# Substitutions in a minibinder for a fungal protein-tyrosine-phosphatase

The target is a protein-tyrosine-phosphatase from Hortaea werneckii, possibly a single domain of it.

Target sequence: MIREDDEPNVNLLQHFERTNDFIEEGLRGGKEGGGGVFVHCAMGKSRSATVCCAYLMWKYNLPPQEALRWVCEGRAVCSPNPGFMEQLGVWRRILDAEDHSSKEGIYRDWEANRFKGEYWEWEKKREKRAKL

Starting binder sequence: GSSLIYLYDPEGGPLFMMDKEDLKSSETFAEKLSSVQLKNLSPEQIERVKKLAEEFKNDPEKFKEFIKRSKILVIQ

A model of the two together, with the target as the first chain:
Amino acid sequence: MIREDDEPNVNLLQHFERTNDFIEEGLRGGKEGGGGVFVHCAMGKSRSATVCCAYLMWKYNLPPQEALRWVCEGRAVCSPNPGFMEQLGVWRRILDAEDHSSKEGIYRDWEANRFKGEYWEWEKKREKRAKL
Amino acid sequence: GSSLIYLYDPEGGPLFMMDKEDLKSSETFAEKLSSVQLKNLSPEQIERVKKLAEEFKNDPEKFKEFIKRSKILVIQ
């Protein structure tokens, strides 16, 4: 169990290696006569979707938007909150880094400097980025 | 209501993403597996997925057993 609220300021990124390992192990057990893996949160729209995206990004080497498109094919209402979308971007950078030291640096730099604010401030950030 | 995403990888094929409607019966599950939009699969792999779908459709107790063995990741 992972204890985290569906809030943009919540750090899910710290858990992605653990959740990926859990999902991968569960799917491997399915090949040996077990089933699949349930990923559950209260609404099934944000936290569970984010975790599934992080898995797909690692497993299939996908950008965040492609991983989310795939998750939405299974459950169309899925929409990670804007903080989680930022974290998926950071996760892509971590995955693309060549060695453990670089991955650790990316995470620590993000963690130390990450934006924390009200939801309306997150939406304002998203609108600016969508404009490019 | 329970809000979940179900992940299933029948054998190195593309990961299937399902909701509770897909898990309603062995037949709905088999229909999801028989969906032929499987990227980067060989004809051999597609045939194995179709055979698996037929097995669950023909043996609902086998389907119930594999669902019972599924792992659960909870974010709360």
């Amino acid at each position: 169990m992972i204890r985290e609220d569906d809030e943009p300021n919540v750090n899910l990124l710290q858990h992605f290696e653990r959740t990926n390992d859990f999902i991968e192990e569960g799917l491997r057990g399915g090949k040996e006569g077990g089933g699949g893996v349930f990923v559950h949160c209260a609404m099934g729209k944000s936290r569970s979707a984010t975790v599934c995206c992080a898995y797909l990004m690692w497993k299939y080497n996908l950008p965040p938007q492609e991983a989310l498109r795939w998750v939405c094919e299974g459950r169309a209402v899925c929409s990670p909150n804007p903080g989680f979308m930022e974290q998926l971007g950071v996760w892509r950078r971590i995955l693309d880094a060549e060695d453990h030291s670089s991955k650790e640096g990316i995470y620590r730099d993000w963690e130390a400097n990450r934006f924390k604010g009200e939801y309306w401030e997150w939406e304002k950030k998203r609108e600016k980025r969508a404009k490019l | 209501g329970s809000s979940l995403i179900y992940l299933y990888d029948p054998e190195g094929g593309p990961l299937f993403m399902m909701d509770k409607e897909d898990l309603k019966s062995s037949e709905t599950f088999a229909e999801k597996l028989s969906s032929v939009q499987l990227k980067n699969l060989s004809p051999e792999q597609i045939e194995r997925v179709k055979k698996l779908a037929e097995e669950f459709k023909n043996d609902p107790e086998k389907f119930k057993e594999f669902i019972k063995r599924s792992k659960i990741l909870v974010i709360q």

Every structure here is a computer model, and every verdict on binding is a prediction drawn from the modeled interface, not a measurement.

## Step 1: L23F+Q76I

L23F+Q76I comes out behind the starting design in the prediction. In the binder's first helix, Phe23 rests on target Phe38 just as leucine did. At the end of the third strand, Ile76 keeps its backbone hydrogen bonds to target Ile2 and Glu4 and takes over contact with target Met1 from binder Val74. These contacts do not explain the setback, and the starting design remains the current lead.

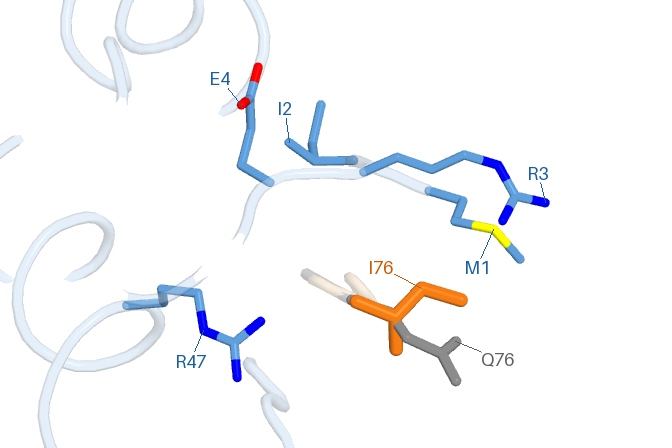
Q76I near target Met1, Ile2 and Glu4, with the old side chain in gray, the new one in orange and target residues in blue. Here and below, any dashes link polar atoms that lie close in one sampled model; a bond that most other predictions lack is treated as absent in the text.

## Step 2: M17D+I67Y

This pair falls far behind in the prediction. Met17, on the binder's second strand, lies against target Trp70 and Val71. Aspartate leaves that hydrophobic surface for a salt bridge with target Arg75, while Tyr67 in the fourth helix makes fuller contact with target Phe38. Lost nonpolar packing may outweigh both gains, though the two substitutions cannot be separated.

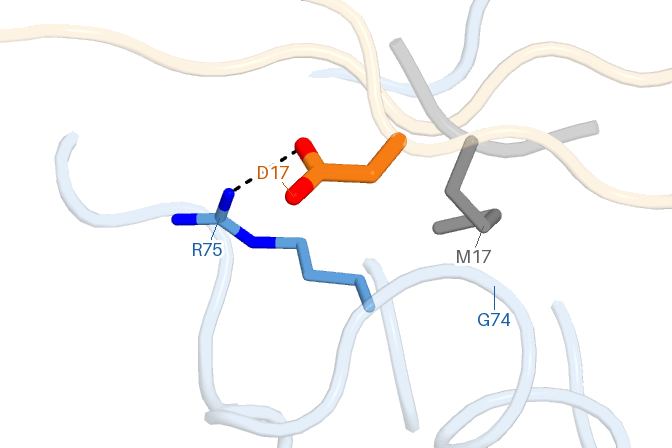
M17D near target Gly74 and Arg75, with the old binder laid onto the new pose.

## Step 3: K39R

K39R comes out ahead in the prediction. Lys39, in a binder loop, has no lasting contact with the target, whereas arginine lies against target Trp70 and forms a salt bridge with target Glu73. Its flat, charged guanidinium group plausibly suits an aromatic ring with an acid beside it. Binder Leu7 also gains contact with target Val39. This variant becomes the current lead.

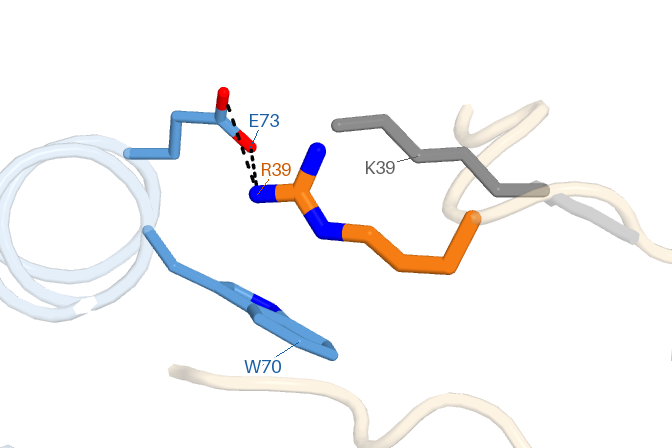
K39R beside target Trp70 and Glu73.

## Step 4: G13D+L15I

The prediction puts G13D+L15I behind the current lead. Both positions lie in the loop after the binder's first strand, and both lose their backbone hydrogen bonding to target Tyr60. Ile15 still touches target Leu27, Tyr55 and Tyr60, so the hydrophobic contact survives. Replacing a flexible glycine and adding a beta-branched residue may each disturb the loop's shape.

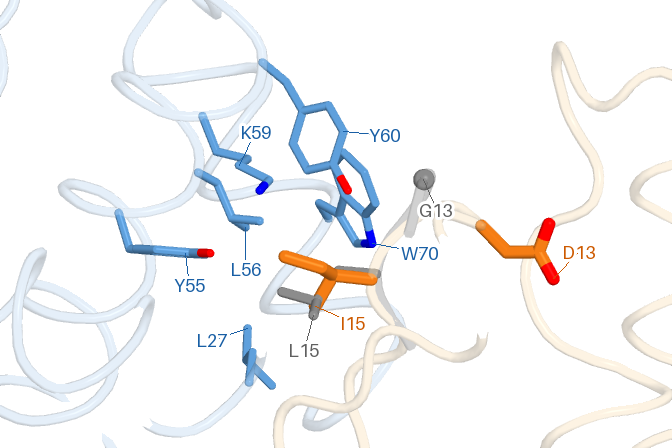
G13D and L15I near target Leu27, Tyr55, Tyr60 and Trp70.

## Step 5: G12Y+M17Q

Here the variant comes out far behind in the prediction. Binder loop position 12 makes no steady contact as either glycine or tyrosine. Gln17 gives up methionine's packing on target Leu56 and Val71 and meets target Ala76 instead, while binder Arg39 ends up near the like charge of target Arg69. As in step 2, a polar residue at 17 accompanies a large loss, suggesting that this site prefers a hydrophobic one.

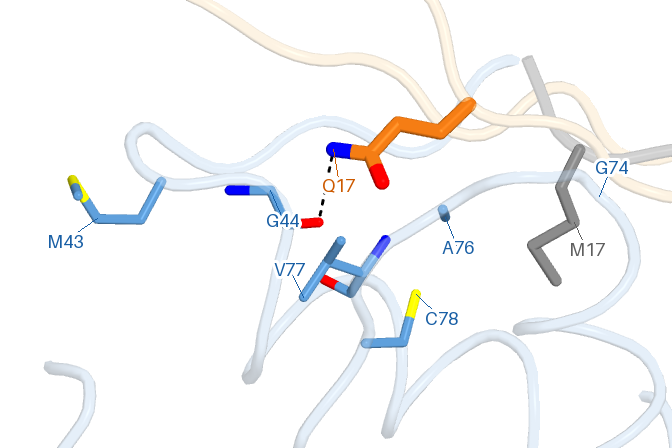
M17Q near target Gly74, Ala76 and Cys78, with the old binder laid onto the new pose.

## Step 6: S3L

S3L alone lands behind in the prediction. Ser3, just before the binder's first strand, makes a backbone hydrogen bond with target Cys41. Leucine instead leans on target Phe38 and His40, and the backbone bond to target Val39 passes from binder Ile5 to Leu4. The strand appears to slip out of register, which probably costs more than the new packing returns.

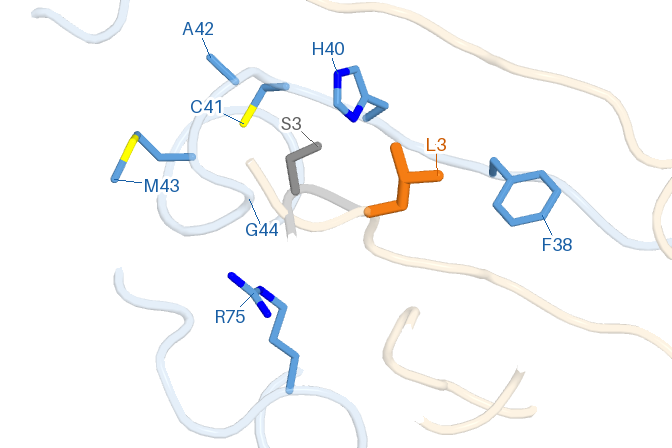
S3L near target Phe38, His40 and Cys41.

## Step 7: L7D

With L7D, the design comes out behind in the prediction. Leu7, on the binder's first strand, nestles against target Ile23, Val39 and Cys52 and pairs its backbone with target Val37. Aspartate holds none of these contacts, and the binder shifts its pose. Burying a carboxylate among nonpolar side chains is costly, a likely reason for the move.

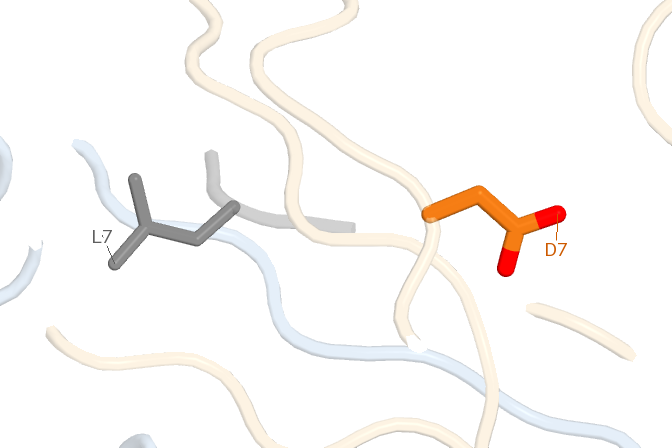
L7D with the old binder laid onto the new pose, where no target residue is near enough to draw.

## Step 8: Y6S

Y6S drops far behind in the prediction. Tyr6, also on the first strand, covers target Gly36, Val37 and Phe38 and hydrogen bonds to the Gly36 backbone. Serine only grazes Val37 and Phe38, and its binder neighbors Ile5 and Leu7 lose some packing too. Although serine still has a hydroxyl, it lacks the broad ring that seems to matter here.

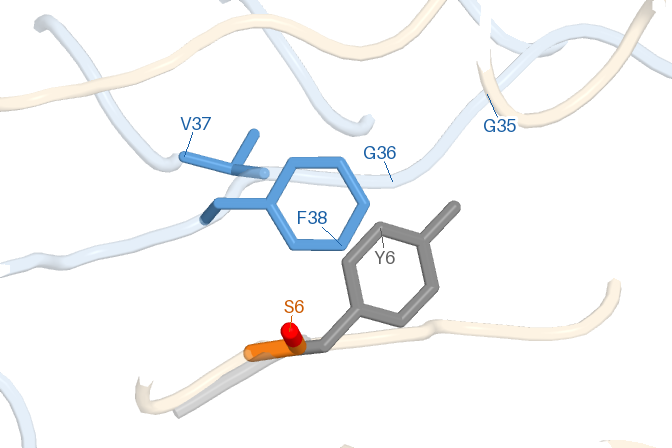
Y6S beside target Gly36, Val37 and Phe38.

## Step 9: L15K+I75L

The prediction places this combination far behind. Binder Lys15 retains contact with target Tyr60 but loses target Leu27 and Tyr55, along with the loop's backbone bonds at this position. On the third strand, Leu75 keeps target Arg47 and Val51 while exchanging Ile2 for Val39 and Ser48. A charge on a hydrophobic patch is the more obvious suspect, but neither substitution is tested alone.

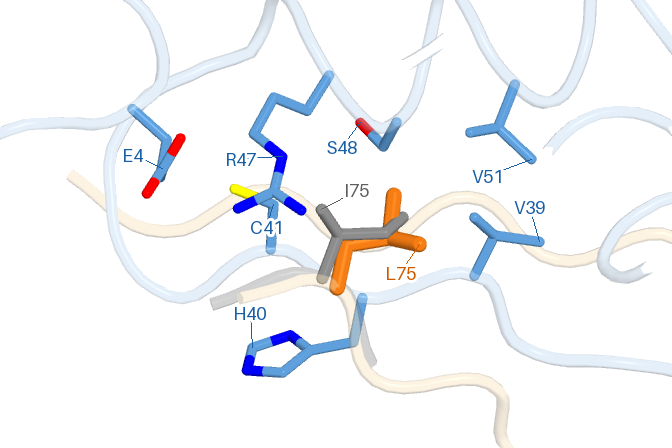
I75L among target Val39, Arg47, Ser48 and Val51.

## Step 10: P14Y

P14Y comes out about level with the current lead in the prediction. The binder's loop proline rests on target Trp70, whereas tyrosine merely brushes target Tyr60, and binder Leu15 loses its backbone bond to Tyr60. Those particular contacts therefore appear dispensable. The substitution is not carried forward.

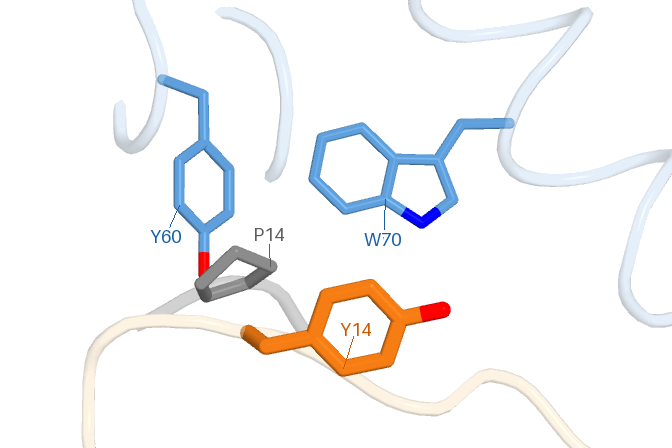
P14Y near target Tyr60 and Trp70.

## Step 11: K71L+L73V

K71L+L73V finishes far behind in the prediction. In the current lead, these third-strand residues pair their backbones with target Gly36, Phe38 and His40. Lys71 also touches target Phe22, and Leu73 fits against target Thr19, Phe22 and Ile23. The variant cannot be placed on the target with confidence, so its contacts are unknown. Valine may be too short to reach that helix, but this remains a guess.

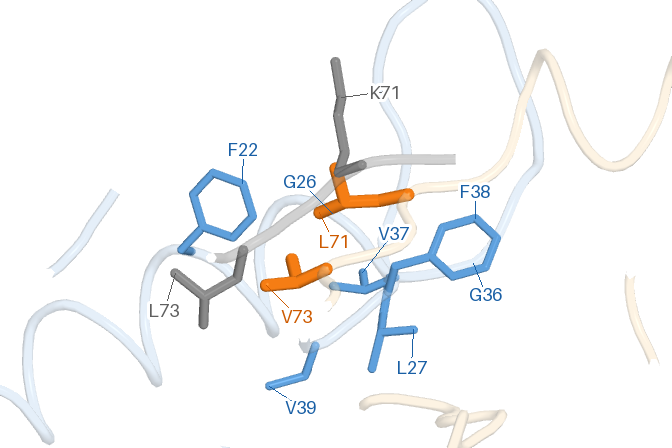
K71L and L73V near target Phe22, Gly36 and Phe38, with the variant laid onto the earlier design's pose.

## Step 12: S2M+L23N

This variant also comes out far behind in the prediction. Near the binder's N-terminus, Met2 loses serine's backbone hydrogen bond to target Arg75 and only skims target His40. Binder Asn23 still meets target Phe38, but a polar amide is probably a poorer partner for that ring than leucine. Binder Arg39 again approaches target Arg69, a possible further penalty.

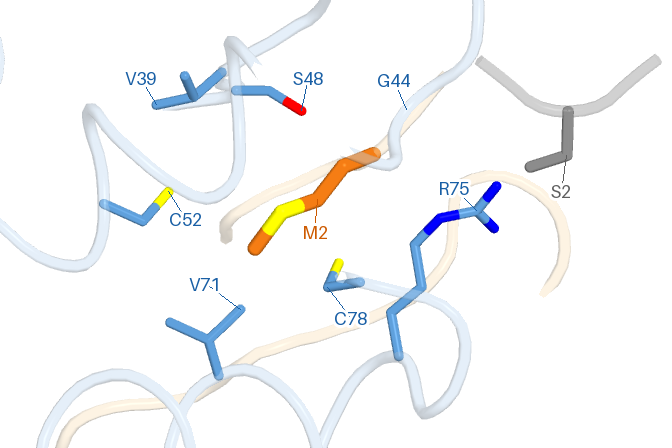
S2M with target Val39, Ser48 and Arg75 drawn, and the old binder laid onto the new pose.

## Step 13: D9P+L73Y

The prediction leaves D9P+L73Y behind the current lead. In the binder loop, Pro9 loses most of aspartate's contact with target Leu27. Tyr73 gains a hydrogen bond to target Arg18 but no longer reaches target Ile23. The pose shifts, and binder Ile5 loses its backbone pairing with target Val39. Either the bulky ring or the rigid proline could be responsible.

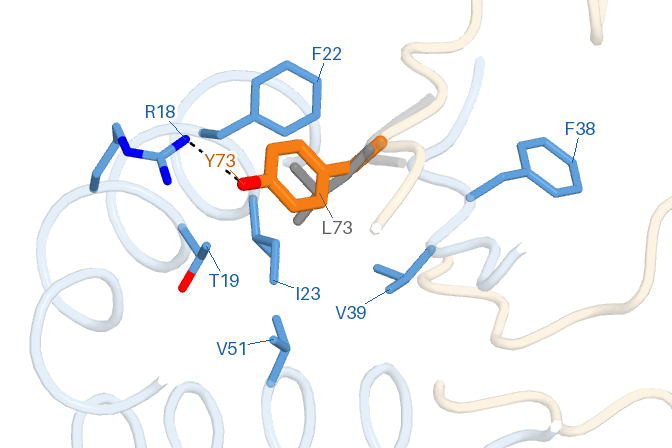
L73Y near target Arg18, Thr19, Phe22 and Ile23.

## Step 14: S2Q+R39A

S2Q+R39A roughly ties in the prediction. Binder Gln2 preserves the backbone bond to target Arg75, while Ala39 gives up both target Trp70 and the salt bridge to Glu73. Binder Ser3 gains hydrogen bonds with target His40 and Cys41, which may compensate. This tempers step 3: arginine improves on lysine but is not indispensable. The current lead stays, keeping Ser2 and Arg39.

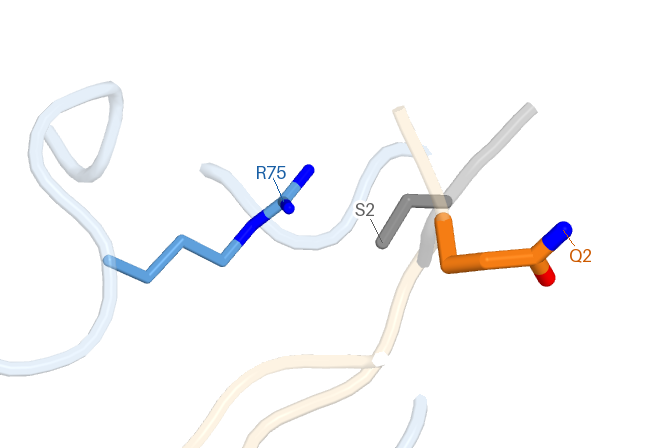
S2Q beside target Arg75.

## Step 15: S3L+L4A

Together, these come out about even in the prediction. Binder Leu3 now lies against target Ala42 and Met43, and Ala4 keeps target His40 while losing Phe38. The strand slippage of step 6 does not appear, so the effect of Leu3 seems to depend on its neighbor. Neither substitution is kept.

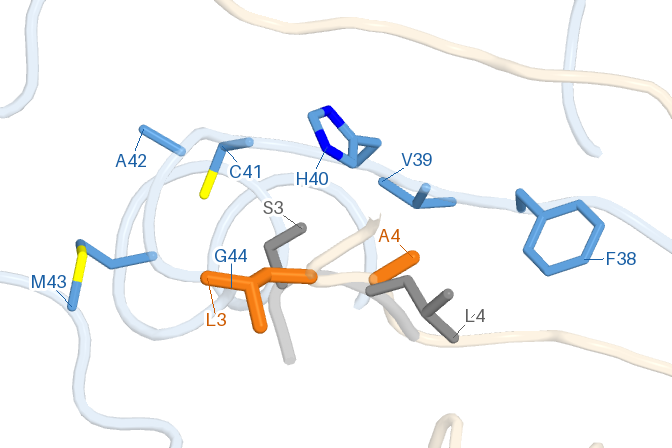
S3L and L4A near target Phe38, His40, Ala42 and Met43.

## Step 16: L4I+Y6F

L4I+Y6F moves ahead in the prediction. On the binder's first strand, Ile4 keeps leucine's contacts with target Phe38 and His40, and Phe6 still covers target Gly36, Val37 and Phe38 without tyrosine's hydrogen bond. Binder Ser3 and Val74 gain contacts with target His40. Read alongside step 8, this suggests that position 6 needs its ring more than its hydroxyl, although isoleucine's preference for strands may also contribute. Both substitutions enter the current lead.

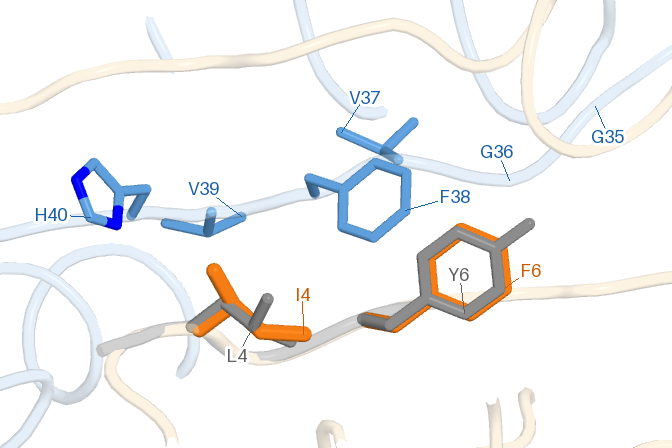
L4I and Y6F along target Gly36, Val37, Phe38 and His40.

## Step 17: L73K+I75A

By the prediction, this pair ends up far behind. Binder Lys73 loses target Thr19 and Ile23 and brings its positive charge near target Arg18. Ala75 loses isoleucine's packing on target Ile2, Arg47 and Val51. Both keep their backbone hydrogen bonds, which suggests that strand pairing is insufficient without well-fitting side chains.

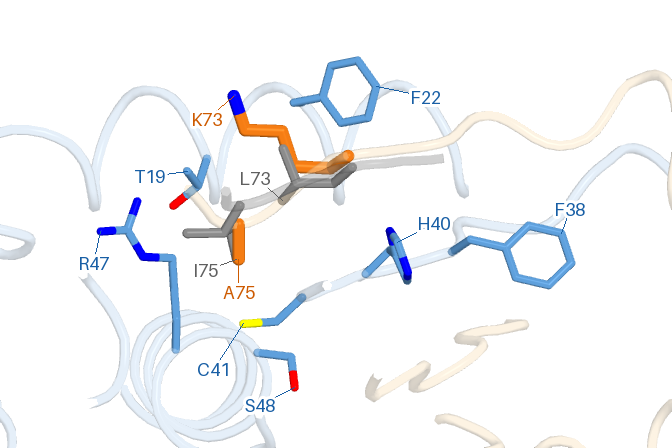
L73K and I75A near target Thr19, Phe22, His40 and Arg47.

## Step 18: I4Y+I72H

I4Y+I72H comes out ahead in the prediction. Binder Tyr4 presents an aromatic ring to the same target residues, Phe38 and His40. On the third strand, His72 keeps isoleucine's contact with Phe38 and adds both packing and a hydrogen bond with His40. Rings with polar groups plausibly suit this partly aromatic, partly polar surface, though the credit cannot be divided. The variant becomes the current lead.

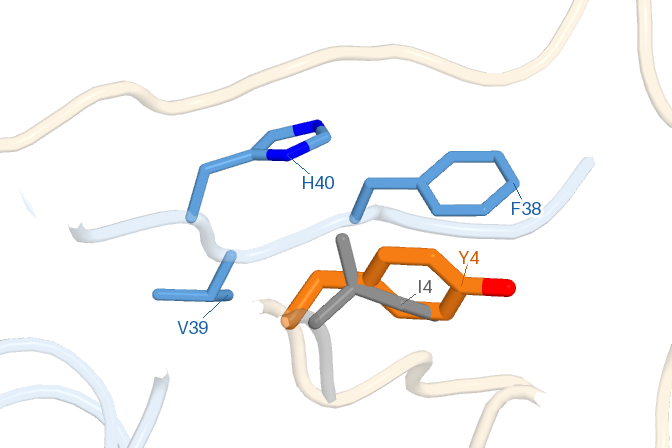
I4Y beside target Phe38, Val39 and His40.

## Step 19: F6V+P14W

The prediction sends F6V+P14W far behind. The pose shifts: binder Val6 leaves target Gly36, Val37 and Phe38 for Val71, loop residue Trp14 pairs its backbone with Val37, and binder Tyr4 loses target Phe38 and His40. Since an aromatic at 14 is tolerated in step 10, losing the ring at 6 is the likelier cause, though tryptophan's bulk may contribute.

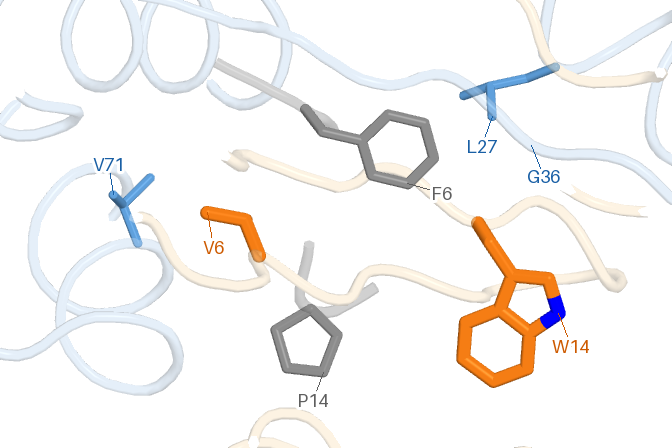
F6V and P14W with target Leu27, Gly36 and Val71, and the old binder laid onto the new pose.

## The resulting design

The best design is that of step 18, which differs from the start by L4Y+Y6F+K39R+I72H. It comes out far ahead of the starting binder in the prediction, with a confidently modeled interface.

Final binder sequence: GSSYIFLYDPEGGPLFMMDKEDLKSSETFAEKLSSVQLRNLSPEQIERVKKLAEEFKNDPEKFKEFIKRSKHLVIQ

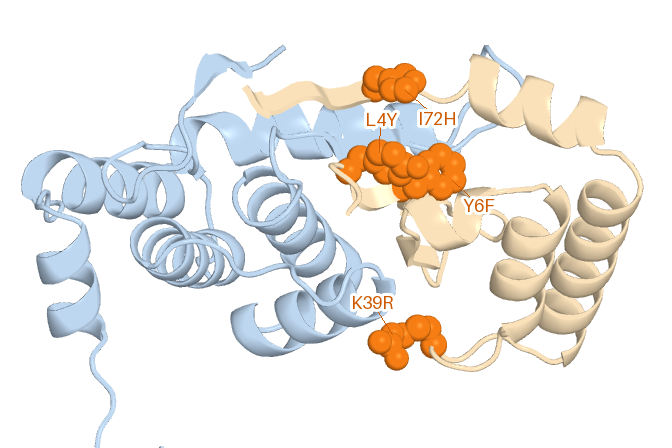
The whole final complex, with the target in pale blue, the binder in pale orange and side chains that differ from the start as orange spheres.

## What this target wants from a binder

The predictions favor a binder whose first and third strands pair with the target strand from Val37 to His40, supported by hydrophobic side chains. Binder Ile5 and Leu7 meet the surface around target Cys52, Leu73 fits against Thr19, Phe22 and Ile23, and Ile75 against Ile2, Arg47 and Val51. Binder Leu15 and Met17 cover the target's Tyr55, Tyr60 and Trp70 region. Among these, only Leu7 is tested alone.

Around target Phe38 and His40, the predictions favor rings: an aromatic at binder position 6, and Tyr4 together with His72, with Leu23 retained nearby. At the edge, binder Arg39 is a useful but optional partner for target Trp70 and Glu73.

They disfavor small side chains at binder position 6, aspartate at 7, and combinations that put polar or charged residues at 15, 17, 23 or 73, or change the fit at 73 and 75. A new salt bridge or hydrogen bond is not predicted to rescue a variant that loses its hydrophobic packing or strand register.